The surface that the nanobody covered on its target, a cyclophilin TM1367-like domain-containing protein, consisted mainly of strands and neighbouring loops, with an aromatic patch and an acidic loop residue among its features. Nothing was measured in the laboratory: the structures and the effect of every edit were computed predictions.

The target sequence was: MEKRIRIRSGSTAVNAVLCDSATAAAVWAALPVEASASTWGDEIYFPVPVVQPLDDSAAEVVQVGDIGYWPSGKAFCIFFGPTPVSRGEEIRPASAVNIIGRVLDDARILKSVRDGDEVTIEPVP

The starting nanobody was: QLQLVESGGGLVQAGGSMRLSCAASRNDDINGMGWHRQAPGKQRELVAKIFLEYTLIADSVKGRFTISRDNTKNTVYLQMNSLKVEDTAVYYCAAPDSDPLGFYWGQGTQVTVSS

Backbone model:
């Protein structure tokens, strides 16, 4: 089953899909989530009520539109470009994240999200 | 709920130095804690942020400001050197937290740089 979600902040929204991992399943089970965004270069992240360790999907370099889970911050992460720790054009989280999904739309529209902006994640029927 | 308390602001002459402190009410490490500032008539801007062992310093203050953390006191510091009149602003400590989920702001501390 494809777990589709909608991520919204203000007038900005993207559709995404979660994968089948245990981490992704835990995030899915916690939906809907309402949180306040934090930024880290071309990444937004925010805590979710999910506790999971790194798994076999753990990545230190990711792609535009990847959705990660960062265990240290219990955070849902969305990547849409380089972060402050990236080298060249790579997209590098501050530390490894589980890959839990992917944005289906143009993730770069999330560049408009600022620190403190409300973000919601809802399942899509 | 996370509470953030700034201290250390005040009046300083151009070329001087000042250190701001922000104490968090929770003992856990908080990643993404940092400083924003708002000058009169301007939008709030990020000044510095600390995330794990990494720091981000805004281009406008790079080389003059540094950010550090004392985990034993649950406190983040902004060291401001070579202050300029354009650094005059209210400085806000800010951090994300998960209990409850949110992005939290301190009350702000005024920094005024006189020529």
């Amino acid at each position: 089953m494809e777990k589709r979600i909608r991520i919204r902040s203000g007038s900005t929204a993207v559709n995404a899909v979660l994968c089948d991992s245990a981490t992704a399943a835990a995030v899915w089970a916690a939906l809907p989530v309402e949180a306040s965004a934090s930024t880290w270069g071309d990444e937004i992240y925010f805590p979710v009520p999910v506790v999971q360790p790194l798994d076999d999907s753990a990545a230190e370099v990711v792609q535009v539109g990847d959705i990660g889970y960062w265990p240290s911050g219990k955070a849902f992460c969305i990547f849409f470009g380089p972060t402050p720790v990236s080298r060249g054009e790579e997209i590098r989280p501050a530390s490894a994240v589980n890959i839990i999904g992917r944005v289906l739309d143009d993730a770069r529209i999330l560049k408009s999200v600022r620190d403190g902006d409300e973000v919601t994640i809802e399942p899509v029927p | 709920q996370l509470q953030l308390v700034e201290s250390g602001g005040g009046l300083v002459q151009a070329g001087g130095s000042m250190r701001l402190s922000c104490a968090a009410s929770r003992n856990d490490d908080i990643n993404g804690m940092g400083w924003h500032r708002q000058a009169p008539g301007k939008q709030r801007e990020l000044v510095a942020k600390i995330f794990l062992e990494y720091t981000l310093i805004a281009d406008s203050v790079k080389g003059r400001f540094t950010i550090s953390r004392d985990n034993t006191k649950n406190t983040v510091y902004l060291q401001m050197n070579s202050l300029k009149v354009e650094d005059t602003a209210v400085y806000y400590c800010a951090a994300p937290d998960s209990d409850p989920l949110g992005f939290y702001w301190g009350q702000g501390t005024q920094v005024t740089v006189s020529s």

Residues were numbered sequentially along each chain, not by an antibody scheme. At the outset, binder CDR2 residues Phe51, Leu52, Tyr54 and Leu56 lay across target Trp40, Tyr45, Trp70, Pro84, Val85 and Ala94. Binder His36 and Lys49 made polar contacts with target Asp115, while CDR3 reached target Ser36, Pro47, Asp115 and Gly116. Each round edited the best design so far, termed the parent, and was judged against it.

In round 1, with p.Gly32Ala, the predicted hold of the binder on the target loosened. Binder Gly32, in CDR1, had only grazed target Tyr45, and the alanine variant could not be placed reliably. There may have been little room for a methyl group, or the loop may have needed a backbone conformation that glycine adopts more easily.

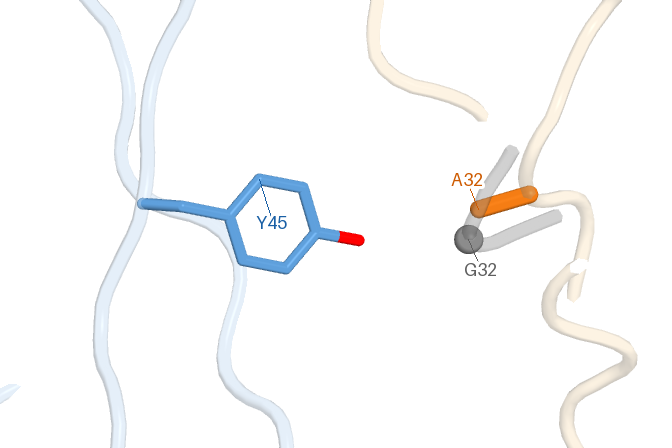
The p.Gly32Ala edit beside target Tyr45, with the old side chain in gray, the new one in orange and the target in blue. The close-ups each come from a single predicted structure, whose polar contacts are dashed; the text counts only contacts that most of the models share.

Carrying p.Phe103Arg in round 2, the binder was expected to attach far less firmly. Binder Phe103, in CDR3, had rested against target Asp115 and Gly116, with a hydrogen bond from its backbone to target Ser36. No dependable complex emerged with arginine. Although a positive charge might seem suited to the nearby aspartate, it apparently could not replace the ring's packing.

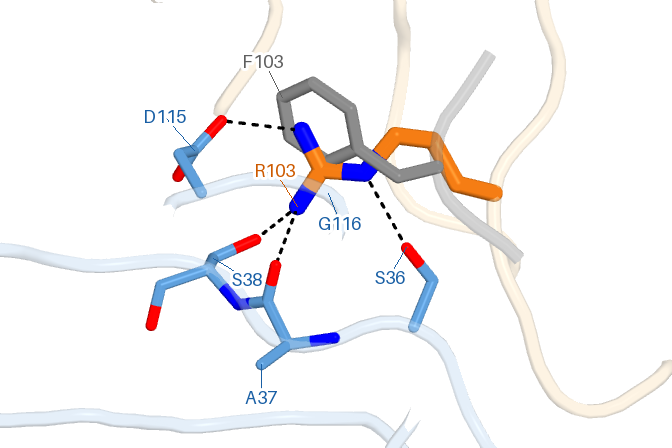
The p.Phe103Arg edit with target Ser36, Ala37, Ser38, Asp115 and Gly116.

The p.Leu56Tyr + p.Pro96Asp variant of round 3 was greatly improved in predicted binding and became the parent. In CDR3, binder Pro96 had scarcely reached target Ser38, whereas Asp96 packed against and hydrogen-bonded to target Ser38 and Tyr45, whose hydroxyls are natural partners for a carboxylate. In CDR2, Tyr56 kept the leucine's contact with target Pro84 but not with Trp40.

Elsewhere, binder Lys49 exchanged its salt bridge with target Asp115 for a hydrogen bond to target Tyr45, binder Phe103 gained packing against target Ser38, and binder Leu52 lost it against target Ala94. The new polar contacts offered a plausible explanation, but neither edit was tested alone.

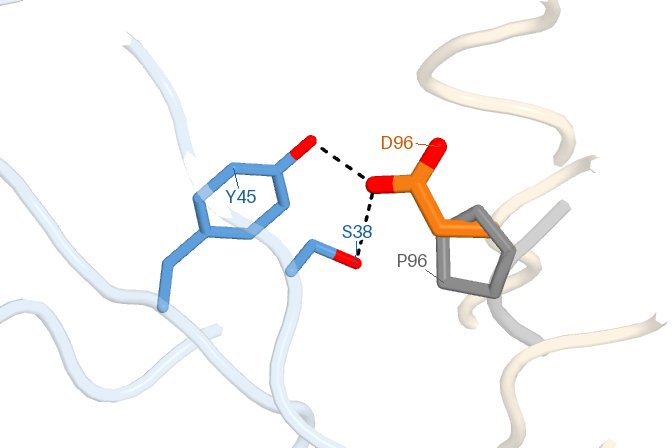
The p.Pro96Asp edit with target Ser38 and Tyr45.

In round 4, the interaction between the target and the p.Gly102Lys variant was predicted to suffer. Binder Gly102, in CDR3, had brushed target Pro47, and the lysine made similarly slight contact with target Ser36. These marginal contacts did not explain the decline, although losing glycine's flexibility may have contributed.

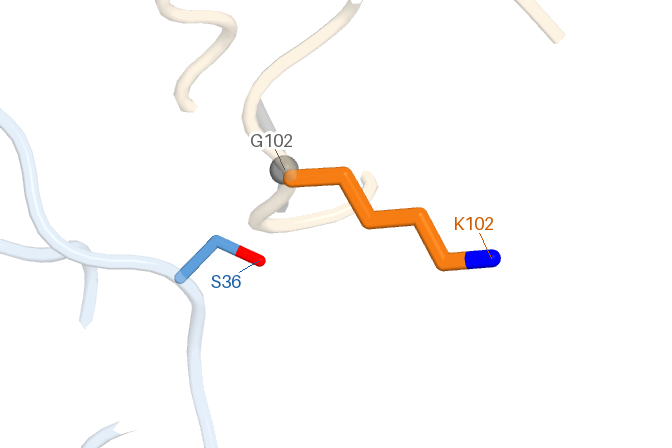
The p.Gly102Lys edit beside target Ser36.

With p.Phe51Trp + p.Tyr54Phe in round 5, the modelled hold loosened sharply. In CDR2, binder Phe51 had sat among target Trp40, Tyr45, Trp70 and Ala94, and binder Tyr54 against target Trp40, Val85 and Ala94. The variant had no trustworthy bound arrangement, and this round alone could not separate the enlargement of one ring from the removal of the other's hydroxyl.

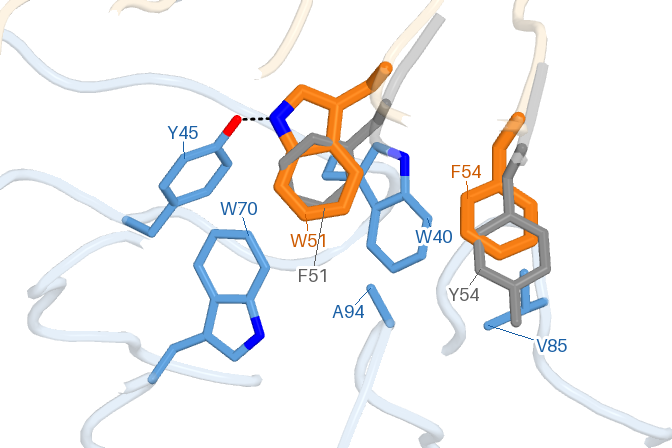
The p.Phe51Trp + p.Tyr54Phe edits among target Trp40, Tyr45, Trp70, Val85 and Ala94.

Carrying p.Leu101Met in round 6, the binder was predicted to attach more firmly, and the edit was retained. In the parent, CDR3 residue Leu101 had only skimmed target Pro47, but methionine packed against both Pro47 and Val48. Its longer, unbranched side chain probably reached this nonpolar surface more easily. Binder Leu52 also recovered its packing against target Ala94.

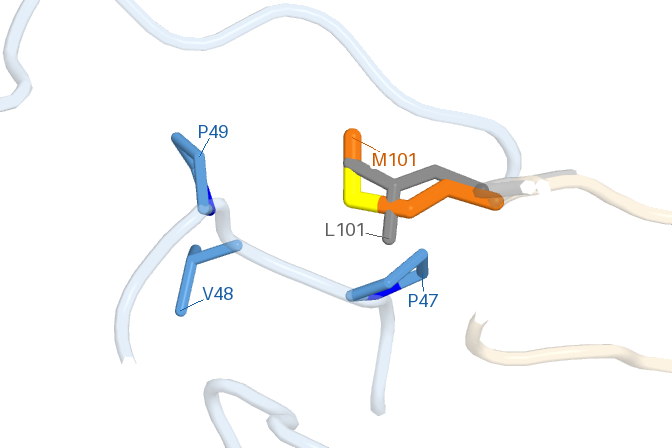
The p.Leu101Met edit alongside target Pro47, Val48 and Pro49.

The p.Asn31Tyr + p.Asp96Val variant of round 7 was severely impaired in computed binding. Binder Asn31, in CDR1, had leaned on target Trp70, and binder Asp96 had hydrogen-bonded to target Ser38 and Tyr45. A valine side chain cannot form those bonds, and tyrosine may have crowded target Trp70. The modelled complex was uncertain, however, and either edit could have been responsible.

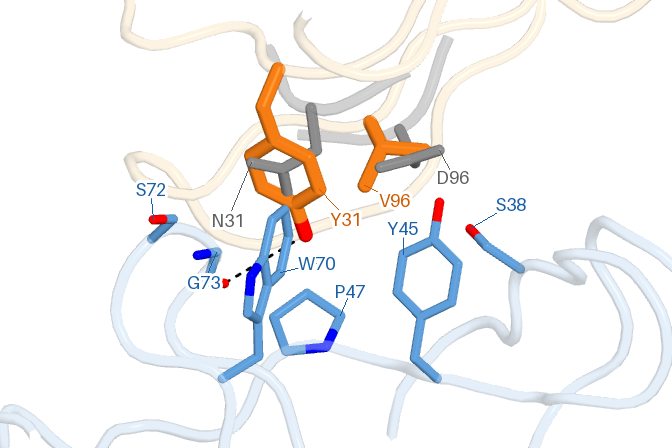
The p.Asn31Tyr + p.Asp96Val edits with target residues including Ser38, Tyr45 and Trp70.

Round 8 applied p.Gly102Lys to the parent that now contained Met101, and the predicted interaction suffered heavily. Like the glycine, the lysine made only glancing contact with target Pro47, while binder Met101 added packing against target Pro49. The contacts again left the loss unexplained, but its recurrence in a second parent suggested that the shape of CDR3 favored glycine here.

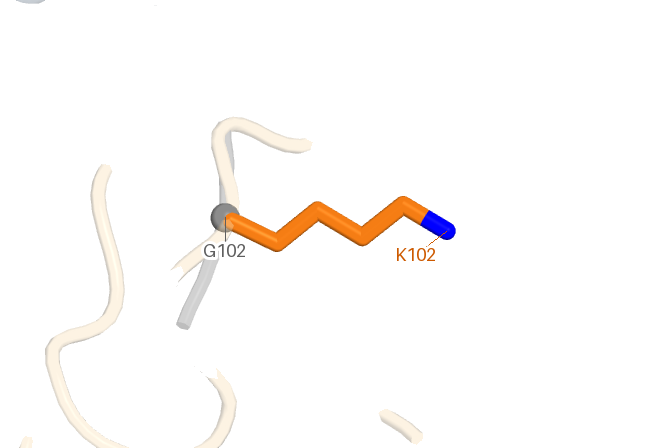
A close view of the p.Gly102Lys edit.

With p.Leu52Glu in round 9, the computed hold weakened. Binder Leu52, in CDR2, had packed against target Trp70 and Ala94, whereas glutamate merely brushed these residues and Ser95. A charged group was probably a poor match for that nonpolar surface. Binder Lys49 traded its hydrogen bond to target Tyr45 for the salt bridge with target Asp115, and binder Met101 reached target Pro49, without offsetting the loss.

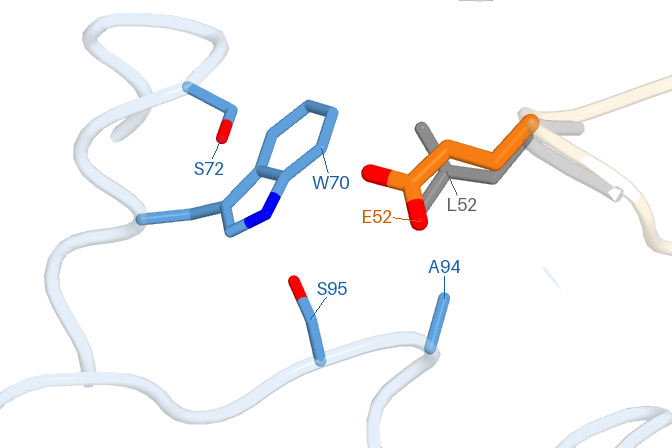
The p.Leu52Glu edit near target Trp70, Ser72, Ala94 and Ser95.

Carrying p.Phe103Met in round 10, the binder was expected to attach much less firmly. Binder Phe103 had spanned target Ser38, Asp115 and Gly116, of which methionine retained only Asp115. Binder Asp96 also ceased to pack against target Ser38. Hydrophobicity alone therefore seemed insufficient at a site where a broad, flat ring had covered more surface.

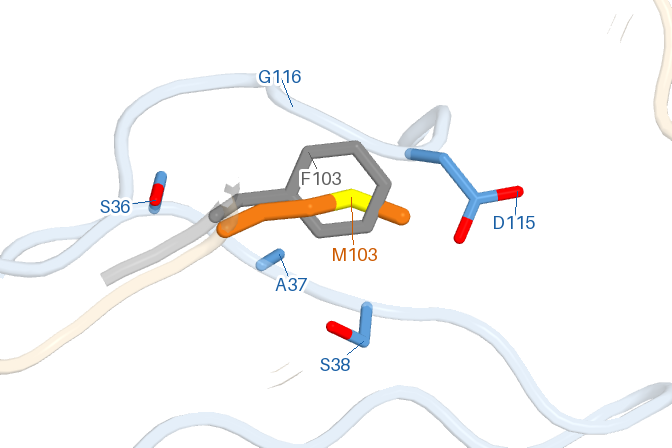
The p.Phe103Met edit with target residues including Ser38, Asp115 and Gly116.

In round 11, the p.Asp96Asn + p.Phe103Arg variant was greatly impaired in predicted binding. Both binder positions had contacted target Ser38, with Asp96 also engaging target Tyr45 and Phe103 target Asp115 and Gly116. The new contacts could not be assigned with confidence. Because the arginine edit had already been very damaging alone, the result revealed little about whether a neutral amide could replace the aspartate.

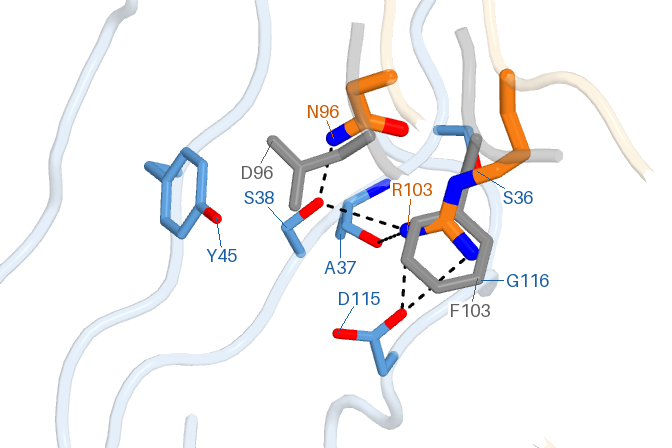
The p.Asp96Asn + p.Phe103Arg edits with target residues including Ser38, Tyr45, Asp115 and Gly116.

In round 12, the interaction between the target and the p.Leu52Tyr variant was computed to suffer. The binder's tyrosine still lay against target Trp70, but met target Ser72 in place of Ala94. As with glutamate, close packing against the alanine was lost, suggesting that the compact, nonpolar leucine fitted this spot better.

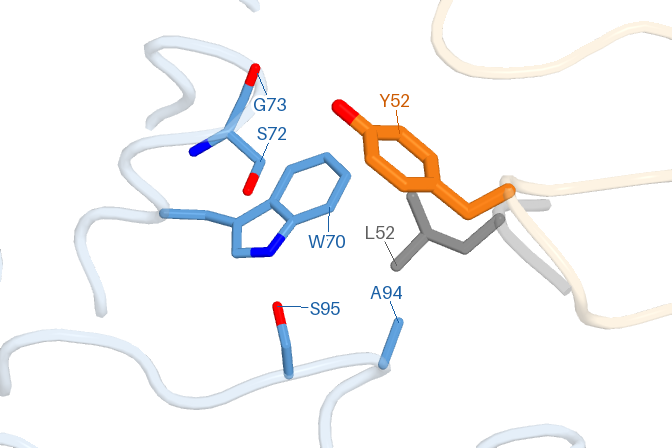
The p.Leu52Tyr edit near target Trp70, Ser72, Gly73, Ala94 and Ser95.

With p.Phe51Trp alone in round 13, the predicted hold loosened drastically. Binder Phe51 had been surrounded by target Trp40, Tyr45, Trp70 and Ala94, and the tryptophan variant found no convincing placement. The larger indole probably exceeded the available space. This edit could thus have sufficed for the decline in round 5.

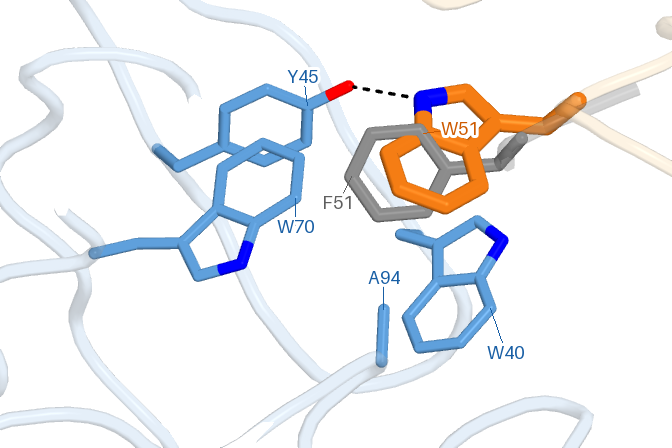
The p.Phe51Trp edit among target Trp40, Tyr45, Trp70 and Ala94.

Carrying p.Phe103Thr in round 14, the binder was modelled as attaching far less firmly. Its position on the target became too uncertain to interpret, but a short, branched, polar side chain was unlikely to cover target Ser38, Asp115 and Gly116 as phenylalanine had. Together with arginine and methionine, threonine pointed to a need for the ring.

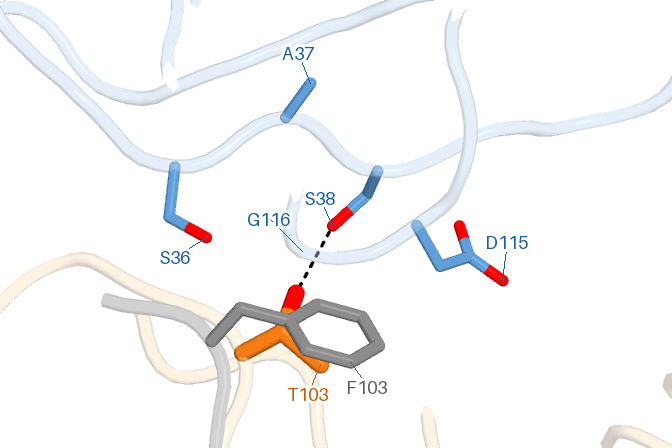
The p.Phe103Thr edit with target Ser36, Ala37, Ser38, Asp115 and Gly116.

The p.Ser98Tyr variant of round 15 was impaired in predicted binding. Binder Ser98, in CDR3, had rested on target Gly73; tyrosine packed against target Ser72 and Gly73 and hydrogen-bonded to the Ser72 backbone. However, binder Met101 lost its packing against target Pro47 and Val48, as did binder Leu52 against target Ala94. The bulky ring appeared to gain local contacts at the expense of nonpolar ones elsewhere.

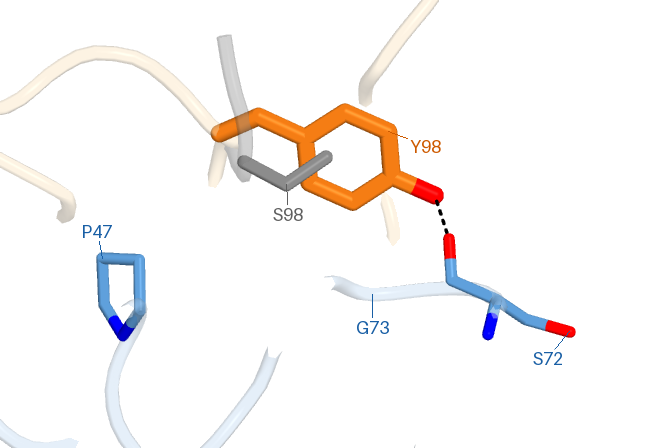
The p.Ser98Tyr edit near target Pro47, Ser72 and Gly73.

In round 16, the interaction between the target and the p.Phe51Leu variant was predicted to benefit, and this design became the parent. Leucine preserved the packing against target Trp40, Tyr45, Trp70 and Ala94. Binder Lys49 lost its hydrogen bond to target Tyr45, but gained one to Thr39 and restored the salt bridge with Asp115. Binder Ser98 replaced its packing against target Gly73 with a hydrogen bond to that residue's backbone. The preference for leucine over phenylalanine, and phenylalanine over tryptophan, suggested that less bulk let the binder settle more comfortably.

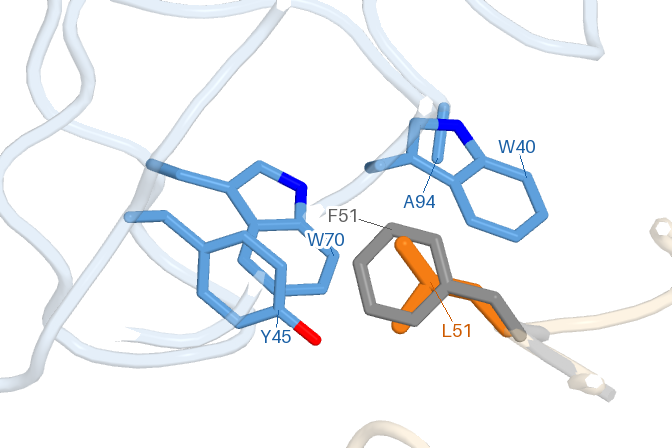
The p.Phe51Leu edit among target Trp40, Tyr45, Trp70 and Ala94.

With p.Tyr54Phe in round 17, the computed hold was essentially unchanged, and the parent was kept. Either ring at binder position 54 lay against target Trp40, Val85 and Ala94. The hydroxyl therefore seemed to contribute little, consistent with the largely nonpolar character of these partners.

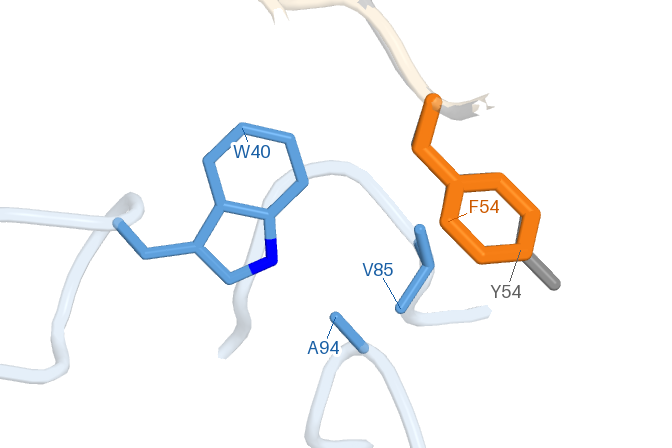
The p.Tyr54Phe edit beside target Trp40, Val85 and Ala94.

Carrying p.Leu52Tyr + p.Phe103Thr in round 18, the binder was expected to attach far less firmly. Binder Tyr52 again kept target Trp70 while exchanging Ala94 for Ser72. Binder Thr103 only grazed target Ser36, Ala37 and Ser38, leaving Asp115 and Gly116, although binder Trp105 now met target Asp115. Binder Lys49 lost a hydrogen bond to target Thr39, and binder Leu51 and Asp96 lost packing against target Tyr45 and Ser38, respectively. Each edit had been unfavorable alone, and their shares here could not be separated.

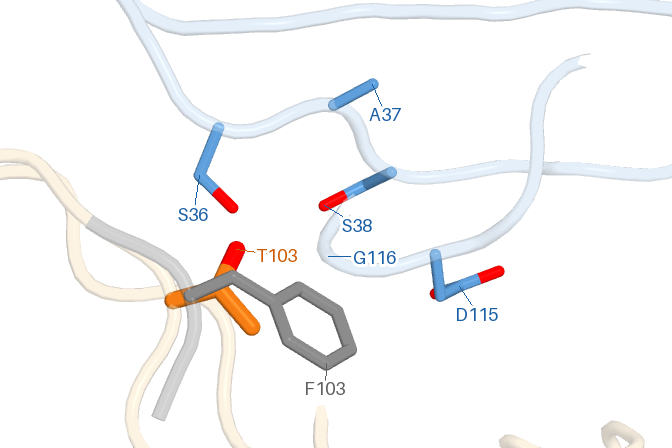
The p.Phe103Thr edit of this pair with target residues including Ser38, Asp115 and Gly116.

The best design overall came from round 16 and carried p.Phe51Leu + p.Leu56Tyr + p.Pro96Asp + p.Leu101Met. It was predicted to bind far better than the starting nanobody, through a confidently modelled interface. The framework also took part, with hydrogen bonds from binder His36 to target Asp115, and from binder Gln43 and the Arg44 backbone to target Arg114.

Its sequence was: QLQLVESGGGLVQAGGSMRLSCAASRNDDINGMGWHRQAPGKQRELVAKILLEYTYIADSVKGRFTISRDNTKNTVYLQMNSLKVEDTAVYYCAADDSDPMGFYWGQGTQVTVSS

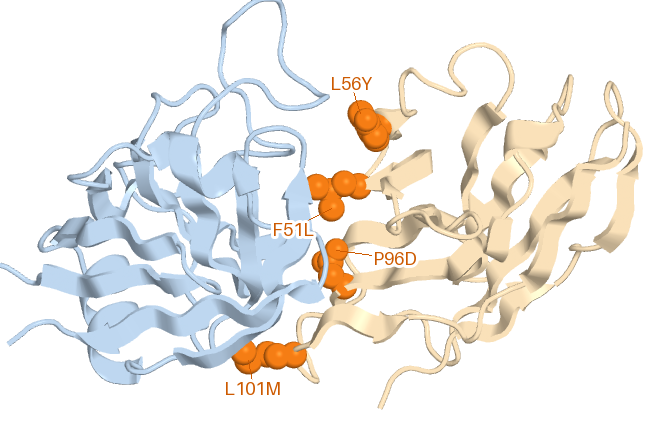
The whole final complex, with the target in pale blue, the binder in pale orange and side chains differing from the start as orange spheres.

Taken together, the predictions favored a binder that covered the target's aromatic patch with nonpolar side chains of suitable size: leucine at binder positions 51 and 52, and either tyrosine or phenylalanine at 54. In CDR3, they favored phenylalanine at 103 across target Ser38, Asp115 and Gly116, and methionine at 101 against target Pro47 and Val48. Binder Asp96, bridging target Ser38 and Tyr45, was favored in combination with Tyr56. Binder His36 and Lys49 supplied polar partners for target Asp115, although neither was varied.

The substitutions to avoid in the binder were tryptophan at 51, glutamate or tyrosine at 52, and every tested replacement of the ring at 103. The predictions also favored keeping binder Gly32, Ser98 and Gly102 small, since the larger side chains tried there lowered predicted binding even when they made new contacts.